# Side-chain replacements in a minibinder against a TetR-type protein

The target was an HTH tetR-type domain-containing protein from Hyphomicrobiales.

Target sequence: MPRTAATPEQRAHIREQIRRAAVEVYDEKGMEGTSARAIAVKAGVSVGTLYSYYANLPELMRSLWAEPVAEEMVRLRATVEATPDPLRALRALLEGYANFAFDNPDILRGALLFVGRVQDTALAPAPAAVEFDQMLRDAILAGQKTGQIKPGPAAQIAHQLWAGVHGALALPINIESLDFGSPKQIVAEMIVTLMASVKA

Starting binder: SDDDDVEIEATFTLRDNPSATVTRTLPLAQLGKLTEVMIDALKAVLPPGRPVTPDDVFMAEFFFFMWYWKNREKKEKKKKFKFFVDN

A model of the two together, with the target as the first chain:
């Protein structure tokens, strides 16, 4: 009997192991010590196995952002498709964005570090940002059709909501010397305020 | 105490030949020029015949922002960033 290849579930688990190992190696050894070999050792896999998942170190480092974000977009899309009420769908999108940030603080920090850039590059994970924007707009348009959401350009409303949630996430991280209280509570209260602001 | 007088000293080293090292400075007020500085430094440190690639620039910027975030609250007039590039 020939040996069987790793299953899709086994491959996803190994990818996650490698990604966690990459973060741990950077935290322990800094940039100088971050190499494919060090990451493979930390992950408990051979270097050859690591390269069967990622062609090179830049691809692995990009995956620290791209893969978790893509998985979250799948979950958000499924949630919206299961939520026929446009107001509840819109709220679920804002809550999903915030919960993902709380569950993945390193990704949030990475996103904040790129804030000074004028435009996402062609190499950035623009598809996920475009997809999230489209889901917000679609929920807003649906709520405008039912009369639940105020009239106006759906894009402008979507961007205001997104900016509001992002700001509530970012400020406590950027200004640690000020006591904003519980980060989760601040964001929850912001989402309440934002949802009230769009009601017709 | 003003961020306008903070200077970033960025050192780029070829991992396989540590004597190949280049240093560039970037005032914090000119952080919008980061990509240009990264490309210039990478061109200077890489050997002839090894072009700067989009992956090189991505890695330099990725580690720069990871380092910058970790060091954002330190009150230093000169902040030192080190990057190691592969041939």
């Amino acid at each position: 009997m020939p040996r069987t290849a790793a299953t899709p579930e086994q491959r996803a688990h190994i990818r996650e192991q490698i990604r966690r190992a990459a973060v741990e190696v950077y935290d322990e050894k800094g940039m100088e010590g971050t190499s494919a070999r060090a990451i493979a050792v930390k992950a408990g896999v051979s270097v050859g196995t690591l390269y069967s998942y990622y062609a090179n170190l830049p691809e692995l480092m990009r995956s620290l952002w791209a893969e978790p974000v893509a998985e979250e977009m799948v979950r958000l899309r499924a949630t919206v498709e299961a939520t026929p009420d446009p107001l509840r769908a819109l709220r679920a999108l804002l809550e999903g964005y915030a919960n993902f940030a709380f569950d993945n603080p390193d990704i949030l920090r990475g996103a904040l570090l790129f804030v000074g850039r004028v435009q996402d590059t062609a190499l950035a994970p623009a598809p996920a940002a475009v997809e999230f924007d489209q889901m917000l707009r679609d929920a807003i348009l649906a709520g405008q059709k039912t009369g639940q959401i105020k009239p106006g350009p759906a894009a402008q409303i979507a961007h205001q909501l997104w900016a509001g949630v992002h700001g509530a996430l970012a400020l406590p991280i950027n200004i640690e010397s000020l006591d904003f209280g519980s980060p989760k509570q601040i964001v929850a209260e912001m989402i309440v305020t934002l949802m009230a602001s769009v009601k017709a | 105490s003003d961020d306008d007088d903070v200077e970033i000293e960025a050192t780029f080293t070829l991992r396989d030949n540590p004597s190949a090292t280049v240093t560039r400075t970037l005032p914090l007020a000119q952080l919008g020029k980061l990509t240009e500085v990264m490309i210039d430094a990478l061109k200077a440190v890489l050997p002839p015949g090894r072009p700067v690639t989009p992956d090189d620039v991505f890695m330099a910027e990725f580690f720069f922002f990871m380092w910058y975030w970790k060091n954002r609250e330190k009150k230093e007039k000169k902040k030192k960033f080190k990057f190691f590039v592969d041939n």

All structures and binding outcomes here came from prediction, and none from measurement.

## Variant 1: methionine 66 to tyrosine, tryptophan 69 to tyrosine

In the binder's second helix, Met66 lay against target Tyr26, and Trp69 against target Arg109, Leu113 and Ile173. Predicted affinity decreased with the two tyrosines, so the starting design was kept.

Tyr66 reached target Asp106 and hydrogen-bonded to Asp27, while Tyr69 traded target Leu113 for Pro105. The new hydrogen bond may not have repaid the loss of tryptophan's broad nonpolar face.

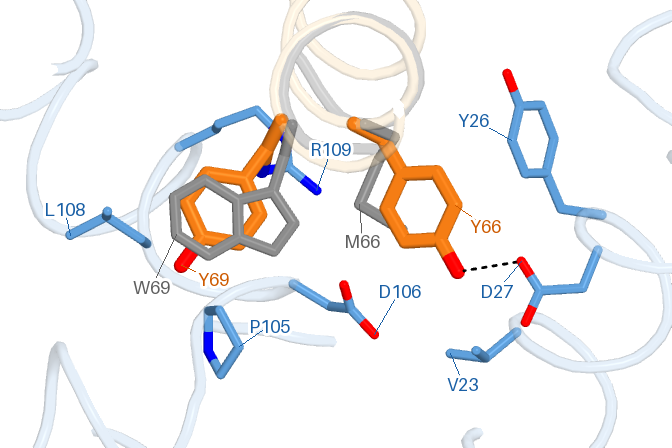
Methionine 66 and tryptophan 69 to tyrosine, with the old binder overlaid on the new pose, old side chains gray, new ones orange, and target residues including Tyr26, Asp27 and Arg109 blue. Dashes in these pictures mark polar contacts in a single prediction; the description keeps to bonds found in a majority of the models.

## Variant 2: valine 52 to leucine, methionine 59 to tyrosine, glutamate 61 to histidine, glutamate 73 to lysine

In the binder's loops, Val52 had no lasting partner and Glu73 sat near the like-charged target Glu176. In the second helix, Met59 touched target Leu57, Pro58 and Met61, and Glu61 paired with target Arg117. Predicted binding was improved, and all four replacements were carried forward.

The binder shifted. Leu52 met target Leu123, Tyr59 lay against target Met61, Arg62 and Trp65, and the unchanged Phe58 moved onto target Trp65 and Gly110. His61 and Lys73 made only glancing contacts. Added nonpolar packing and relief of charge repulsion may both have contributed.

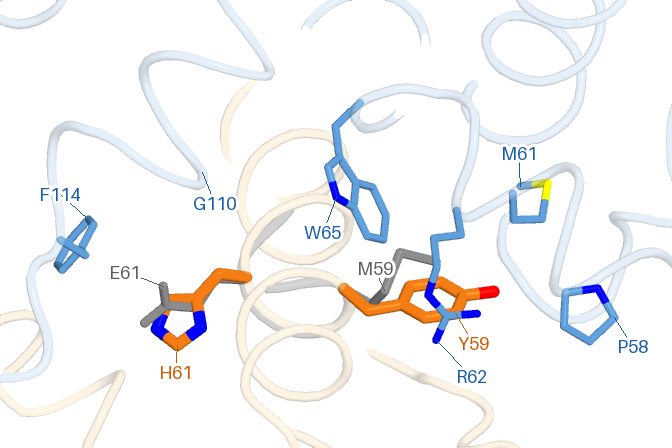
Methionine 59 to tyrosine and glutamate 61 to histidine near target Met61, Trp65 and Phe114, with the old binder overlaid on the new pose.

## Variant 3: phenylalanine 58 to tyrosine, lysine 82 to methionine

Binder Phe58 touched target Trp65, Gly110 and Ala111, while Lys82, on the third strand, formed a salt bridge with target Glu32. Predicted binding was essentially unchanged, and neither replacement was kept.

Tyr58 hydrogen-bonded to the target backbone at Ala124 and Ala126. Met82 still touched target Glu32 but had no charge to pair with it, so gains and losses may have cancelled.

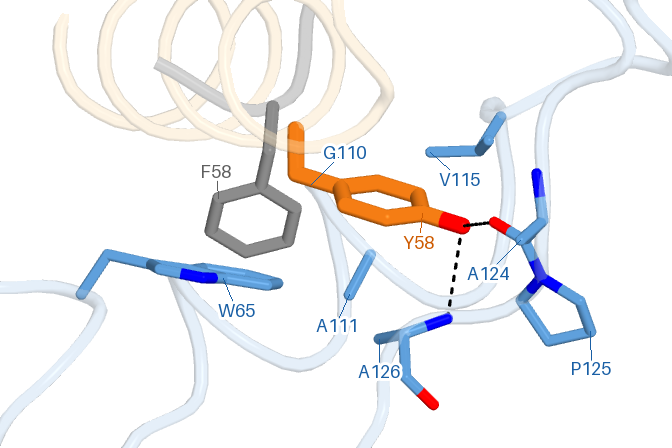
Phenylalanine 58 to tyrosine beside target Trp65, Ala124 and Ala126.

## Variant 4: lysine 73 to arginine

The binder's loop residue Lys73 only grazed target Glu176. Arginine made little difference to predicted affinity, and lysine stayed. The new side chain offered the same charge and an equally marginal contact, which probably explains the result.

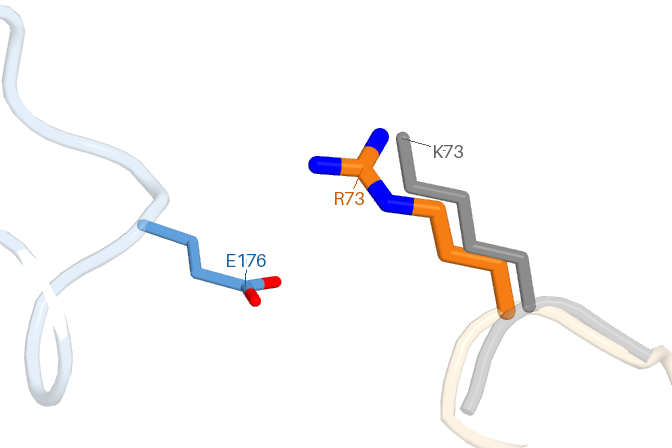
Lysine 73 to arginine near target Glu176.

## Variant 5: valine 57 to alanine, tyrosine 59 to phenylalanine

On the binder's second helix, Val57 touched target Leu123, and Tyr59 touched target Met61, Arg62 and Trp65. The pair was expected neither to help nor to hurt and was set aside.

Phe59 kept the same partners, suggesting that the ring mattered more than its hydroxyl. Ala57 nearly lost target Leu123, perhaps offset by new contacts such as binder Thr35 with target Val118.

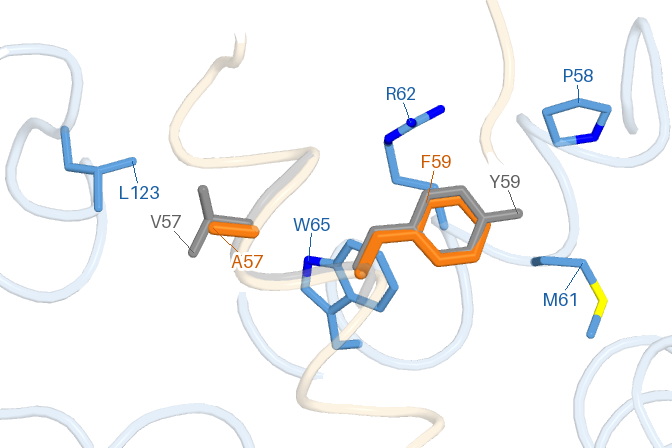
Valine 57 to alanine and tyrosine 59 to phenylalanine with target Arg62, Trp65 and Leu123.

## Variant 6: phenylalanine 65 to alanine

Binder Phe65, also in the second helix, rested on target Arg109 and Gly110. Removing its ring was predicted to strengthen binding, and this variant became the best design so far.

Ala65 touched target Arg109 and Phe114. The contacts alone do not explain the gain, but the ring may have crowded this spot, and alanine also suits a helix well.

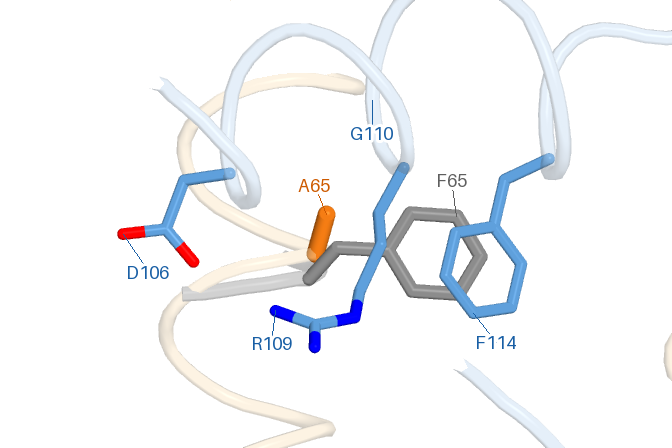
Phenylalanine 65 to alanine beside target Arg109, Gly110 and Phe114.

## Variant 7: leucine 34 to isoleucine, phenylalanine 62 to isoleucine

Leu34, in the binder's first helix, touched target Phe114. Phe62, in the second, sat among target Leu64, Trp65, Asp106 and Ile107. The calculation disfavored the pair, which was dropped.

Ile62 kept only target Trp65 and Ile107, Ile34 merely brushed target Leu113, and binder Asp55 lost its salt bridge to target Arg62. A shorter, branched side chain probably filled the space at 62 less well, although either replacement could have contributed.

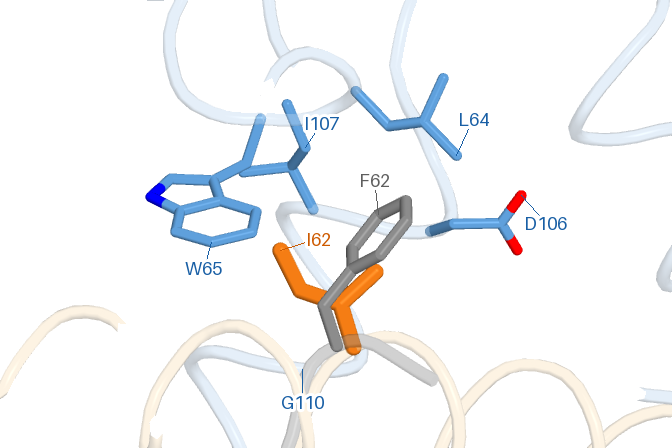
Phenylalanine 62 to isoleucine among target Leu64, Trp65, Asp106 and Ile107.

## Variant 8: lysine 43 to alanine, alanine 65 to aspartate

Lys43, in the binder's first helix, hardly reached target Asp120, while Ala65 lay against target Arg109 and Phe114. Predicted affinity decreased sharply, and the variant was discarded.

No reliable bound arrangement emerged. Since Lys43 had so little contact, aspartate is the likelier cause: stripping water from a carboxylate in a close-packed spot is costly, even near an arginine.

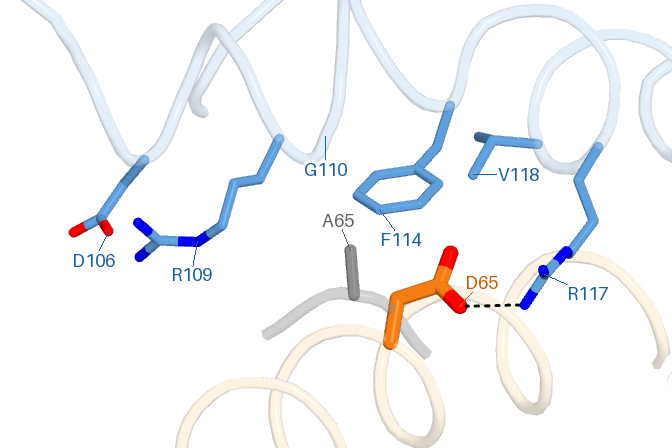
Alanine 65 to aspartate with target Asp106, Arg109 and Phe114.

## Variant 9: lysine 43 to isoleucine, tyrosine 59 to glutamate, phenylalanine 64 to glutamate, phenylalanine 83 to leucine

Binder Lys43 grazed target Asp120, Tyr59 touched target Met61 and Arg62, Phe64 met target Phe114, and the strand residue Phe83 met target Met31. Together the replacements were expected to hurt badly and were not adopted.

The binder could not be placed with confidence. Exchanging two packing rings on the second helix for negative charges plausibly did much of the damage.

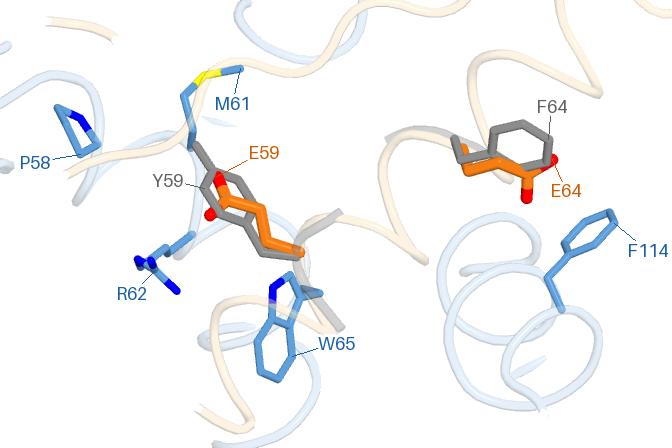
Tyrosine 59 and phenylalanine 64 to glutamate, overlaid on the earlier design's pose, near target Met61, Arg62 and Phe114.

## Variant 10: aspartate 86 to glutamate

Asp86, in the binder's terminal loop, touched target Pro58. Predicted binding stayed about level, so aspartate was retained. Glu86 made the same contact with the same charge, and its extra methylene apparently added nothing.

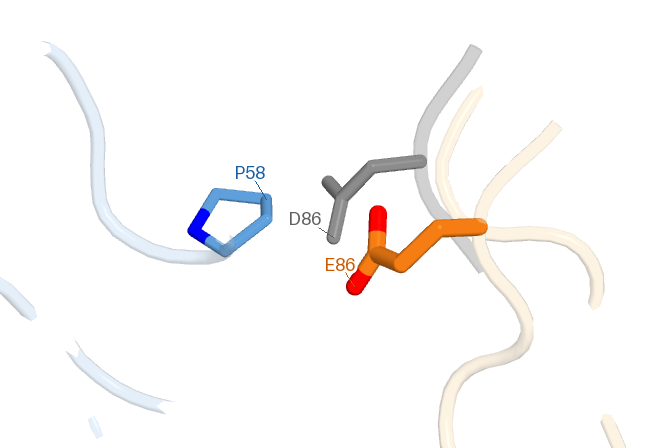
Aspartate 86 to glutamate beside target Pro58.

## Variant 11: leucine 52 to tryptophan, phenylalanine 62 to valine

Binder Leu52 leaned on target Leu123, and Phe62 occupied the pocket of target Leu64, Trp65, Asp106 and Ile107. Predicted binding was greatly reduced, and both earlier residues stayed.

The modelled complex was too uncertain to assign contacts. Valine probably underfilled the pocket, as isoleucine seemed to, though the bulky tryptophan may also have interfered.

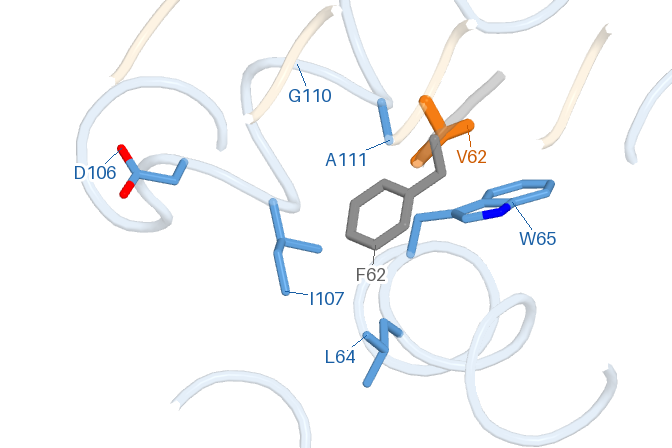
Phenylalanine 62 to valine with target Leu64, Trp65 and Ile107.

## Variant 12: tyrosine 59 to isoleucine, histidine 61 to glutamine, tyrosine 68 to methionine, lysine 73 to arginine

Along the binder's second helix, Tyr59 touched target Met61 and Arg62, His61 target Phe114 and Val115, and Tyr68 target Phe114. Lys73 by now paired with target Glu176. This combination was strongly disfavored by the calculation and left behind.

It yielded no dependable pose. Arginine at 73 had been neutral earlier, so the loss of three rings from the helix is the more plausible cause.

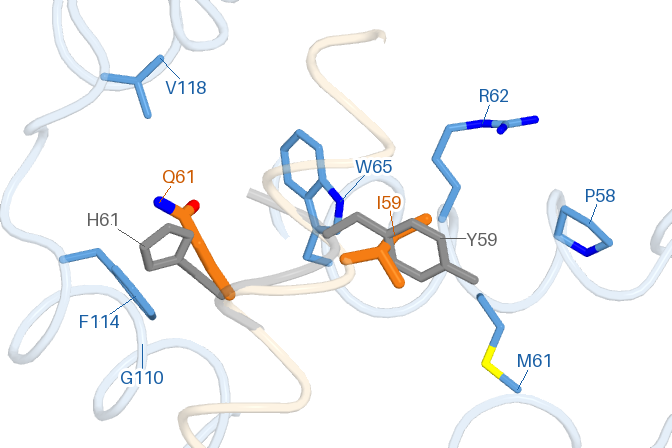
Tyrosine 59 to isoleucine and histidine 61 to glutamine near target Met61, Arg62 and Phe114.

## Variant 13: arginine 72 to lysine, phenylalanine 83 to leucine

Arg72, at the end of the binder's second helix, formed a salt bridge with target Glu176, and Phe83 lay on target Met31. Predicted affinity increased, and both replacements entered the best design so far.

Lys72 preserved the salt bridge, Leu83 only skimmed target Met31, and binder Trp69 moved from target Glu176 to Ile173. That more hydrophobic partner may have suited tryptophan, but the contacts give no clear explanation, and neither replacement was tested alone.

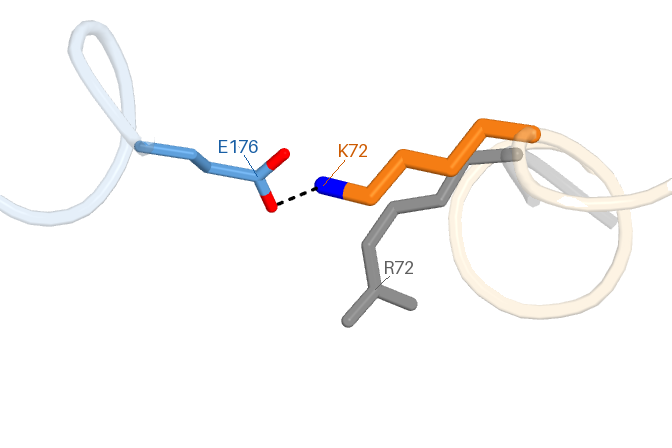
Arginine 72 to lysine beside target Glu176.

## Variant 14: leucine 52 to glutamine, phenylalanine 62 to methionine

Binder Leu52 still touched target Leu123, and Phe62 still contacted target Leu64, Trp65, Asp106 and Ile107. The replacements were predicted to weaken binding severely and were rejected.

Gln52 found no stable partner, Met62 kept only target Trp65, and binder Phe58 lost target Gly110 and Ala111. Flexible methionine seemed a poor substitute for a flat ring, and polar glutamine a poor match for a leucine surface.

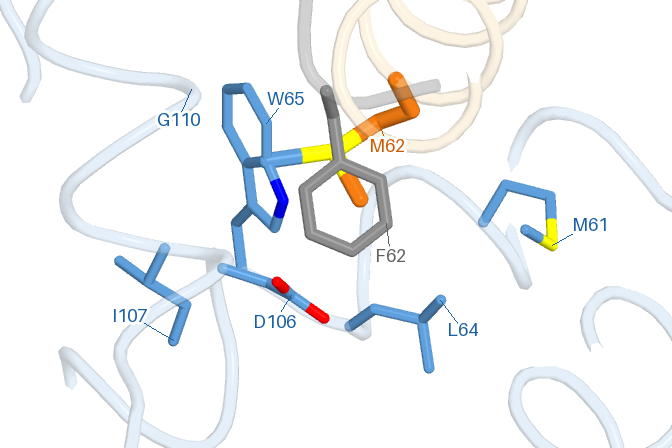
Phenylalanine 62 to methionine among target Leu64, Trp65 and Ile107.

## Variant 15: leucine 34 to glutamine, isoleucine 39 to phenylalanine, phenylalanine 63 to proline, lysine 72 to isoleucine

In the binder's first helix, Leu34 touched target Leu113, and Ile39 target Val118 and Leu123. In the second, Phe63 lay among target Tyr26, Met31, Met61 and Leu64, its backbone hydrogen-bonded to Tyr26, while Lys72 paired with target Glu176. A large decrease in predicted affinity ruled the variant out.

No trustworthy complex was obtained. Proline probably disrupted the helix besides removing a well-packed ring, though the other replacements may have shared the blame.

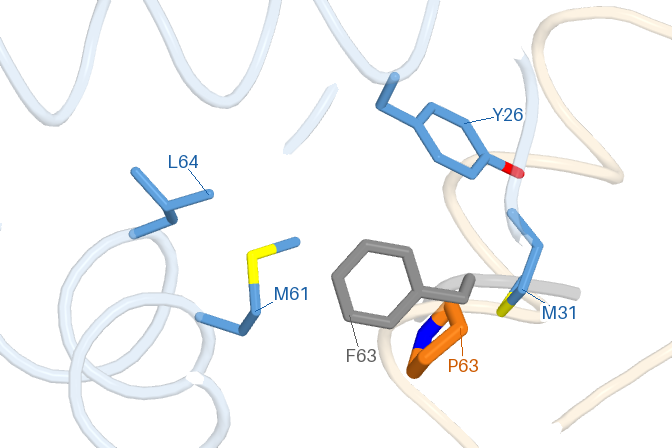
Phenylalanine 63 to proline with target Tyr26, Met31, Met61 and Leu64.

## Variant 16: proline 54 to alanine, lysine 82 to asparagine, leucine 83 to methionine, phenylalanine 84 to leucine

Pro54, early in the binder's second helix, touched target Leu123. On the third strand, Lys82 paired with target Glu32, Leu83 grazed target Met31, and Phe84 touched both. Predicted binding was reduced, and the best design so far stood.

Ala54 and Leu84 kept the old partners and Met83 settled on target Met31. However, Asn82 gave up the salt bridge, and binder Asp56 lost another with target Arg62. These losses may have outweighed the added packing.

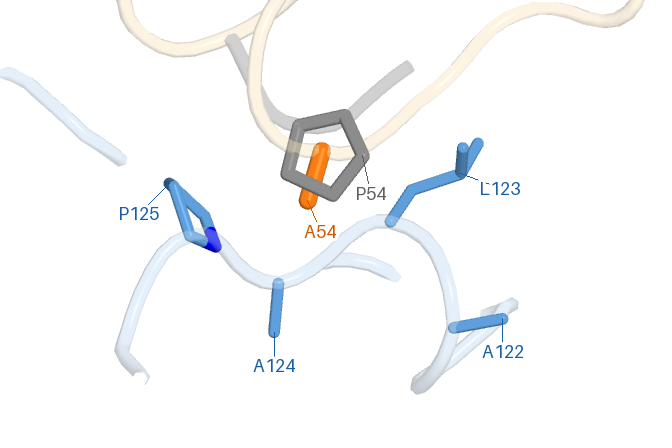
Proline 54 to alanine near target Ala122, Leu123 and Pro125.

## The final design

Variant 13 was the best overall, with a confidently modelled interface and predicted binding far better than at the start. It carried Leu52, Tyr59, His61 and Lys73 from variant 2, Ala65 from variant 6, and its own Lys72 and Leu83.

Final binder: SDDDDVEIEATFTLRDNPSATVTRTLPLAQLGKLTEVMIDALKAVLPPGRPLTPDDVFYAHFFFAMWYWKNKKKKEKKKKFKLFVDN

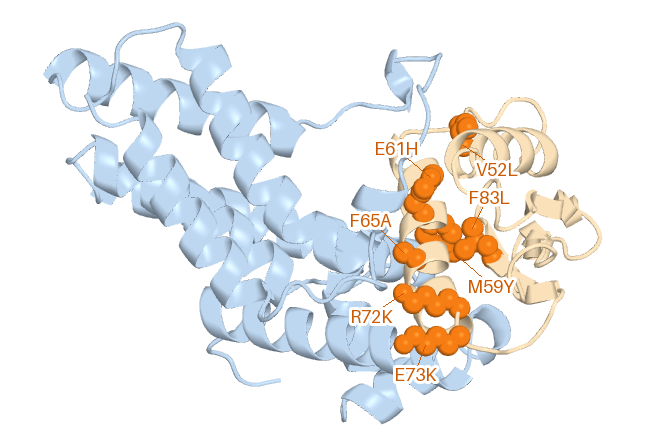
The final complex, with the target pale blue, the binder pale orange, and side chains that differ from the start as orange spheres.

## What this target wants from a binder

The predictions favored a largely hydrophobic second helix at the centre of the interface. Binder Phe58, Phe62 and either tyrosine or phenylalanine at 59 gathered around target Trp65. Binder Phe63 and Met66 met target Tyr26, His61 met target Leu113 and Phe114, and Trp69 met target Arg109 and Ile173. At binder position 65, small, uncharged alanine fared best.

Around this core, the favored design covered target Leu123 with nonpolar residues, including binder Leu52. It also made salt bridges from binder Asp56, Lys72 and Lys82 to target Arg62, Glu176 and Glu32, respectively. Replacements that preserved charge at binder positions 73 and 86 mattered little.

The predictions disfavored variants with nonaromatic residues at binder position 62, acids at 59, 64 or 65, proline at 63, or paired tyrosines at 66 and 69. These cautions are inferences, since each came from a variant with more than one replacement.